# Reshaping a minibinder against a Microvirga DUF6894 protein

Our target was a DUF6894 domain-containing protein from Microvirga, or possibly one domain of it: MPRYFFDTHDGTRFTRDDKGKELKDLEAAKAEAKKALPDIVKDEVSDGDRRAFVVIVKDEAVRPILRVTLSLNVETLSQGSTEAAR

We started from this 93-residue minibinder: SKEEKKRRERVEEIDKLLDVLQEKREKGKISKDDFSFLIAYLADAYFFVEKHPSKAGGFMLFLLREMIKAAKKDDLEGLKAYGKALERFIKNN

The site lay across the target's strands and loops. The strands presented Asp7, His9, Val54, Ile56, Lys58, Leu66 and Arg67, while the loops supplied Gly11 through Phe14, Arg16, Asp47, and Ala61 through Pro64. Every structure and effect on binding here was computed, not measured.

Each mutant was built on, and compared with, the best design so far, which we called the baseline.

## I39V

The first change trimmed Ile39, in the binder's second helix. The starting design had no reliable docked position, so the isoleucine had no known partners.

Predicted binding was essentially unchanged, and the baseline stayed. Removing one carbon left the placement just as uncertain.

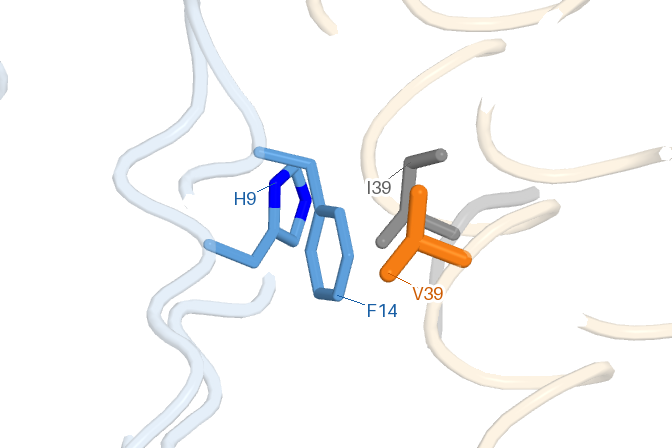
I39V is shown near the target's His9 and Phe14, with the old side chain gray, the new one orange and target residues blue. Throughout, dashed lines are the polar contacts of just the one model drawn; the text counts only contacts that most of the models share.

## Q22N, I39V and A43I

This mutant combined that valine with a shorter amide at 22, in the first helix, and a bulkier hydrophobe at 43, in the second. None of the old residues had dependable contacts.

The trio was predicted to boost binding greatly and became the baseline. Ile43 nestled among the target's His9, Phe14, Val54, Ile56 and Arg67, with Val39 also against His9 and Phe14. Asn22 lay on the target's Arg13 and Phe14, hydrogen bonding to the latter's backbone. Covering a greasy patch beside a directional bond plausibly fixed the orientation, though no single change could claim the credit.

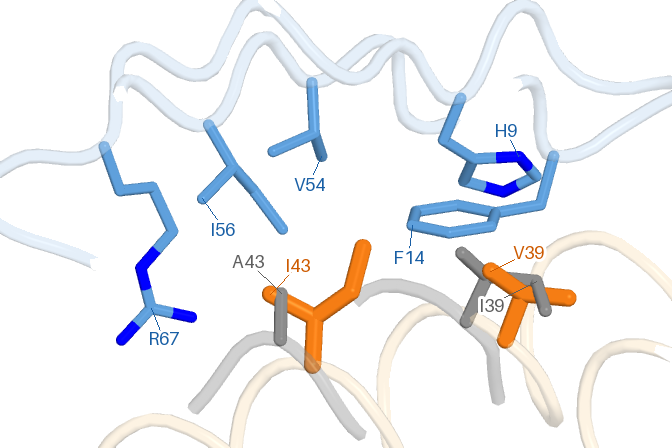
A43I and I39V are shown with the target's His9, Phe14, Val54, Ile56 and Arg67.

## D44W and F47E

Further along the second helix, Asp44 formed a salt bridge with the target's Arg67, and Phe47 rested on its Ile56, Pro64, Leu66 and Arg67. They became tryptophan and glutamate.

Binding was predicted to weaken sharply, and the binder no longer docked convincingly. Losing an ion pair and putting a charge on a largely nonpolar surface could each have contributed.

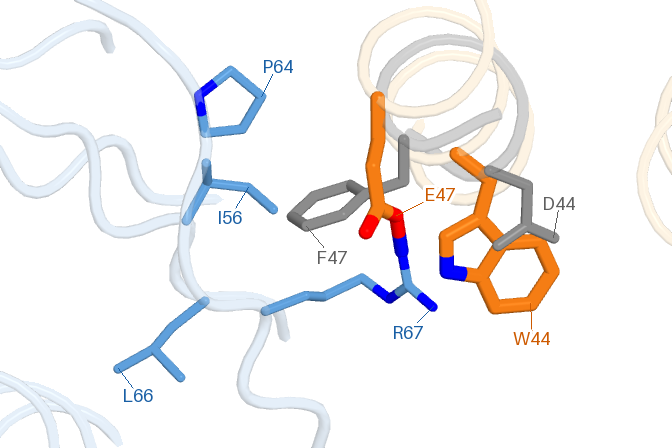
F47E and D44W appear beside the target's Ile56, Pro64, Leu66 and Arg67.

## D19E, S36H and F47W

Here three binder residues grew. Asp19 had paired with the target's Arg16, Ser36 had hydrogen bonded with its His9 and the backbone of its Ala52, and Phe47 had covered the patch around its Pro64.

Together they were predicted to diminish binding severely, leaving no trustworthy arrangement. Larger side chains may have crowded the interface, but the culprit was unresolved.

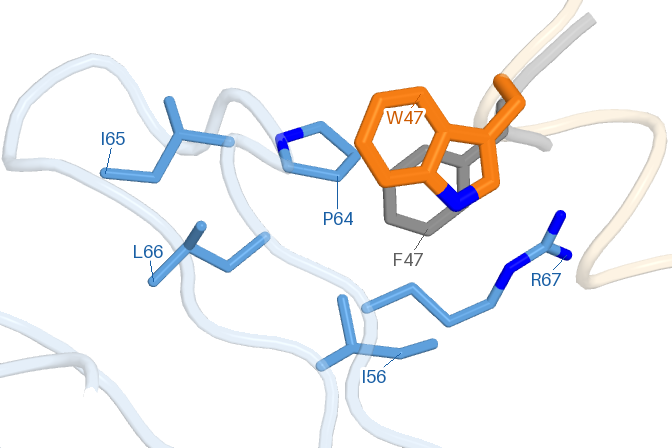
F47W is drawn with the target's Ile56, Pro64, Ile65, Leu66 and Arg67.

## D15Y

Asp15, in the first helix, held the target's Arg16 through a salt bridge and a hydrogen bond from its own backbone. Tyrosine took its place.

This change was predicted to strengthen binding and joined the baseline. The tyrosine lay against Arg16 and hydrogen bonded to the target's Lys58. An arginine offers a flat face and a carbon stem as well as a charge, so ring packing and longer reach probably outweighed the lost ion pair.

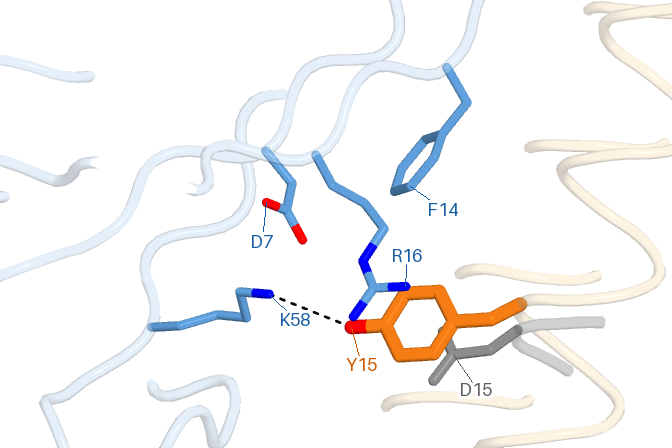
D15Y is shown among the target's Asp7, Phe14, Arg16 and Lys58.

## N22E and I43A

Next, the binder's Asn22, bonded to the backbone of the target's Phe14, became glutamate. Ile43, on the patch around the target's Val54 and Ile56, returned to alanine.

The pair was predicted to weaken binding substantially. Glu22 gained a salt bridge to the target's Arg13 but lacked the backbone bond, and Ala43 only grazed Val54, Ile56 and Arg67. The binder's Arg25 bonded to the backbone of the target's Thr12, yet also approached the like-charged Arg13. The new polar contacts apparently could not repay the losses.

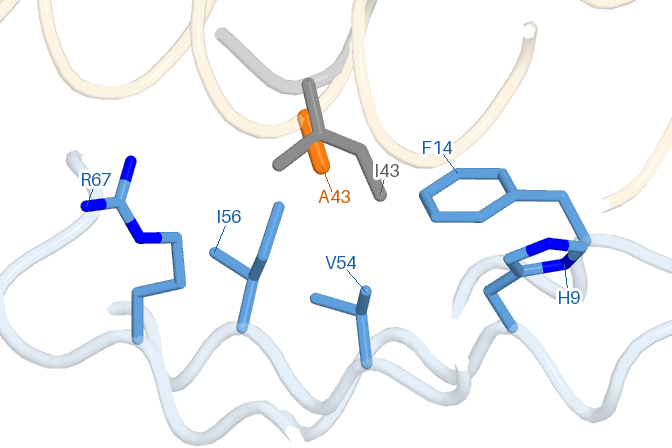
I43A is shown facing the target's His9, Phe14, Val54, Ile56 and Arg67.

## K32N and F47Y

Lys32, in the second helix, leaned on the target's Thr12 and Arg51 and paired with its Asp47. It became asparagine, while the binder's Phe47, on the patch around Pro64, gained a hydroxyl.

These changes were predicted to diminish binding markedly. Asn32 managed only a hydrogen bond to Asp47. Tyr47 bonded to the backbone of the target's Leu66 and Arg67 but stopped packing against Ile56 and Leu66. Both positions had traded nonpolar contact for hydrogen bonds, and one had lost a salt bridge, which likely explained the cost.

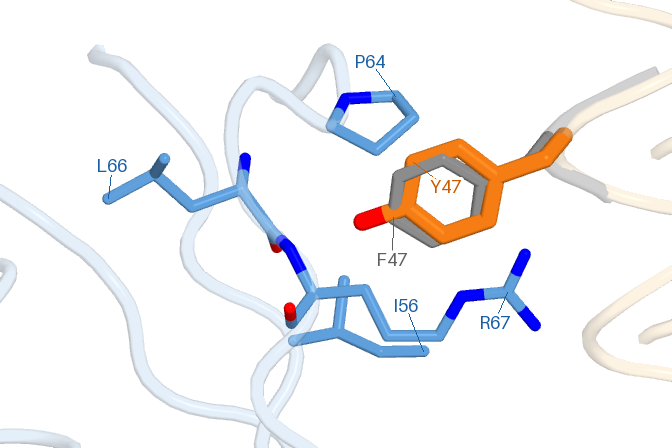
F47Y appears with the target's Ile56, Pro64, Leu66 and Arg67.

## R7I and I43A

Arg7, in the first helix, lay against the target's Arg63 despite their like charges. It became isoleucine, and Ile43, on the patch around the target's Val54, again became alanine.

Binding was predicted to weaken drastically, with no settled docking. Any relief from repulsion was seemingly outweighed by lost packing at one or both positions.

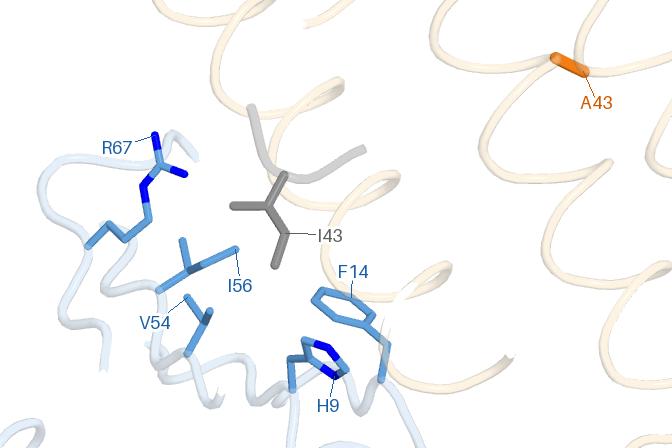
I43A, overlaid on the earlier design's pose, is shown with the target's His9, Phe14, Val54, Ile56 and Arg67.

## R7A and N22V

This mutant cut the binder's Arg7, neighbor of the target's Arg63, to alanine. Valine replaced Asn22, which bonded to the backbone of the target's Phe14.

The combination was predicted to diminish binding steeply, and the binder's position became uncertain. Valine's side chain cannot hydrogen bond, and alanine has little reach, so either could have mattered.

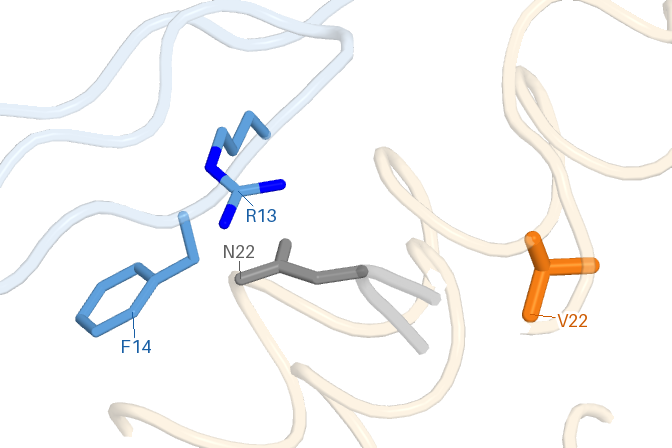
N22V, overlaid on the earlier design's pose, is shown with the target's Arg13 and Phe14.

## L18F, N22M and E50I

Three binder positions received new hydrophobes. Leu18 had touched the target's Phe14, Asn22 had bonded to that residue's backbone, and Glu50 had paired with its Arg63 while resting on Pro64.

Again the changes were predicted to weaken binding greatly, and no credible placement emerged. Extra grease probably could not replace the polar contacts, and the new ring may have fitted poorly.

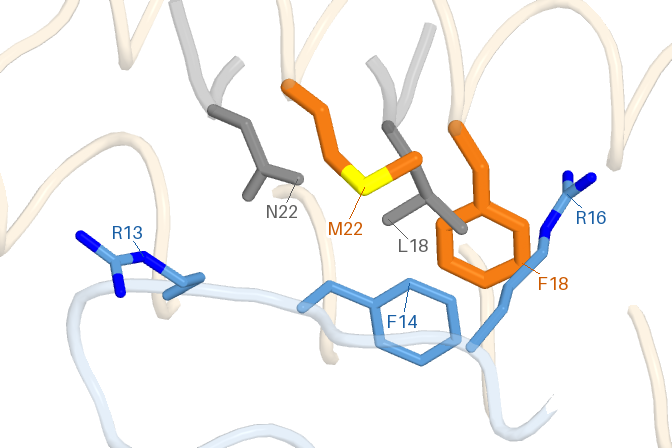
N22M and L18F are drawn beside the target's Arg13, Phe14 and Arg16.

## R7E and I43M

Here the binder's Arg7 reversed its charge opposite the target's Arg63. Ile43, spanning the target's surface from His9 to Arg67, became a flexible methionine.

This mutant was predicted to diminish binding considerably. Glu7 hardly reached Arg63, so the opposite charge brought no salt bridge. Met43 kept most of isoleucine's partners but missed Arg67. A stiff, branched side chain may suit that spot better, though new packing appeared elsewhere and the contacts did not fully explain so large a drop.

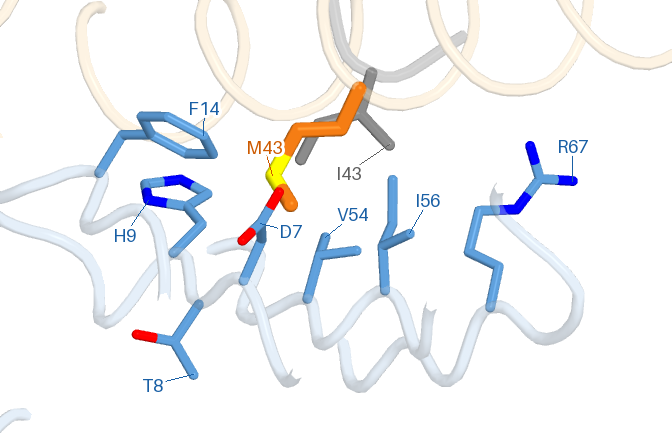
I43M is shown with the target's Asp7, Thr8, His9, Phe14, Val54, Ile56 and Arg67.

## F47M

The binder's Phe47, on the target's Ile56, Pro64, Leu66 and Arg67, now changed alone to methionine.

That was predicted to weaken binding. Methionine retained Pro64 and Arg67 but let go of Ile56 and Leu66, just as tyrosine had. With the bulkier tryptophan and charged glutamate also in poorer mutants, the patch seemed to favor a plain phenyl ring.

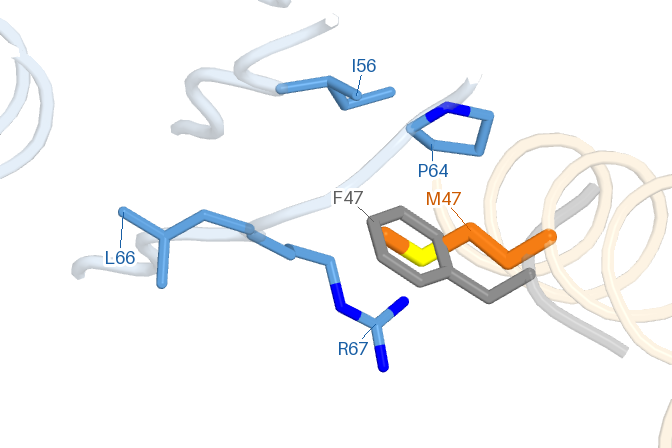
F47M is shown against the target's Ile56, Pro64, Leu66 and Arg67.

## N22Q

The binder's Asn22, which lay on the target's Arg13 and Phe14 and bonded to the latter's backbone, returned to glutamine.

One extra methylene was predicted to diminish binding. The backbone bond survived, but packing on Phe14 disappeared, as did contact between the binder's Arg25 and the target's Thr12. The shorter amide probably allowed both the bond and a snug fit.

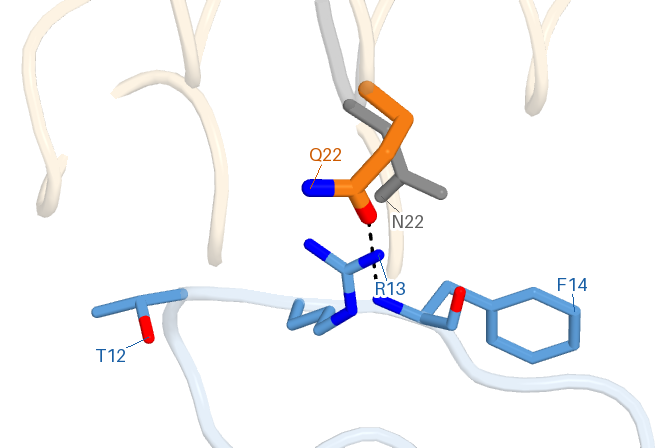
N22Q appears near the target's Thr12, Arg13 and Phe14.

## E12K and A40D

Glu12 in the first helix became lysine, and Ala40 in the second became aspartate. Neither had made lasting contact with the target.

The pair was predicted to boost binding, and both entered the baseline. Lys12 still had no steady partner, and Asp40 merely brushed the target's His9. Elsewhere, the binder's Arg7 gained bonds to the backbone of the target's Ala61 and Val62, and Tyr15 bonded to the target's Asp7, while Ser36 released His9, Arg51 and Ala52. The benefit may have come from reseating the binder, though neither change was tested alone.

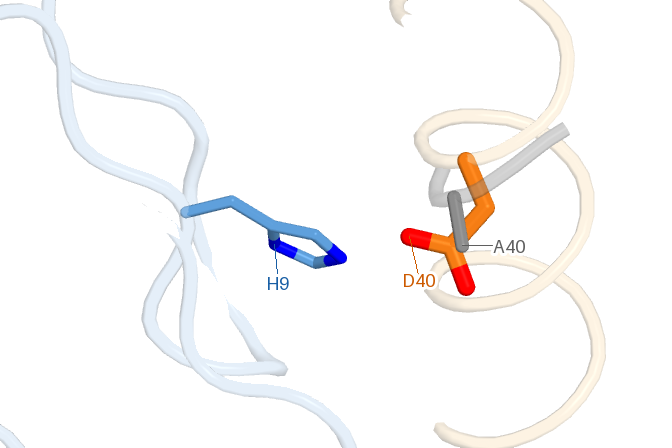
A40D is shown beside the target's His9.

## E4R, D19E and V39T

The binder's Glu4 and Asp19 formed salt bridges with the target's Arg63 and Arg16, respectively, and Val39 touched its His9. They became arginine, glutamate and threonine.

Together these were predicted to weaken binding. Thr39 added a hydrogen bond to His9, but both salt bridges vanished, even though Glu19 kept its charge. The binder's Arg7 also lost its hold on the target's Ala61 to Arg63 loop. Those losses likely outweighed scattered gains elsewhere.

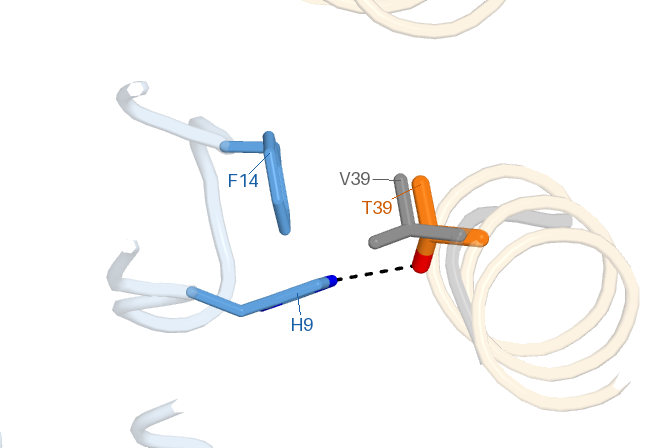
V39T is drawn with the target's His9 and Phe14.

## E50N and E77K

The binder's Glu50 touched the target's Arg63 and Pro64, forming a salt bridge with the arginine, and became asparagine. Glu77, in the fourth helix with no steady target partner, became lysine.

Predicted binding barely moved, so the baseline stood. Asn50 kept only Pro64, and Lys77 found no partner. This salt bridge appeared dispensable, perhaps because the binder's Glu4 also paired with Arg63.

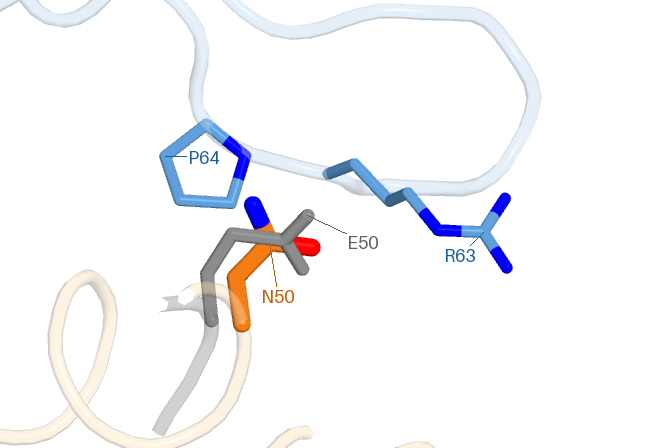
E50N is shown with the target's Arg63 and Pro64.

## I90V

Ile90, also in the binder's fourth helix, had no persistent contact with the target. It was shortened to valine.

The change was predicted to diminish binding. Valine likewise stayed clear of the target, yet the binder's Arg7 lost its bonds to the backbone of Ala61 and Val62, and Tyr15 left Val62. Altered packing within the binder may have shifted the first helix, but the contacts offered no direct explanation.

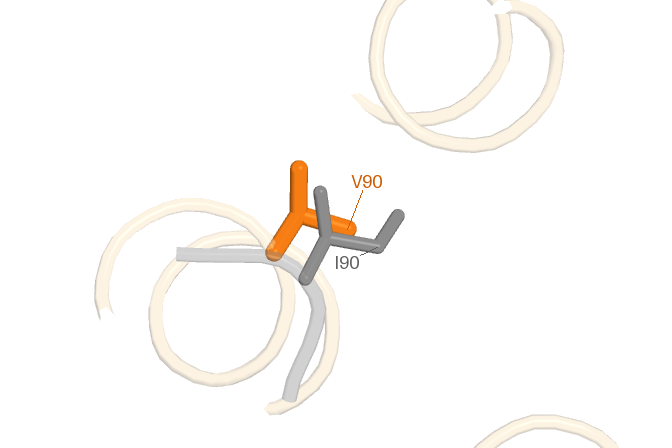
I90V is shown with no target residue close enough to draw.

## What the predictions favored

The best design carried E12K, D15Y, Q22N, I39V, A40D and A43I. It docked confidently, and its changes were predicted to strengthen binding greatly over the start.

Its sequence was: SKEEKKRRERVKEIYKLLDVLNEKREKGKISKDDFSFLVDYLIDAYFFVEKHPSKAGGFMLFLLREMIKAAKKDDLEGLKAYGKALERFIKNN

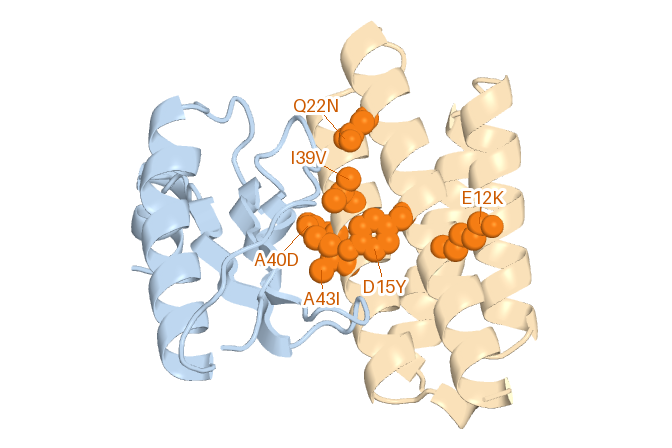
The final complex shows the target in pale blue and the binder in pale orange, with side chains that differ from the start as orange spheres.

The predictions favored a nonpolar center on the binder's second helix: branched Ile43 over the target's Phe14, Val54 and Ile56, and an unmodified Phe47 ring over its Ile56, Pro64 and Leu66. On the first helix, they favored Tyr15 reaching the target's Asp7, Arg16 and Lys58, and compact Asn22 bonding to the backbone of its Phe14. Single changes supported the choices at 15, 22 and 47, while the case for 43 rested on combinations.

Around that center, the favored design kept Glu4, Asp19 and Asp44 opposite target arginines, Lys32 opposite the target's Asp47, and Arg7 along its Ala61 to Arg63 loop, though none was tested alone. The predictions argued against shrinking position 43, lengthening 22, replacing the ring at 47, giving up central packing for extra polar bonds, and assuming that a residue away from the interface, such as the binder's Ile90, was free to trim.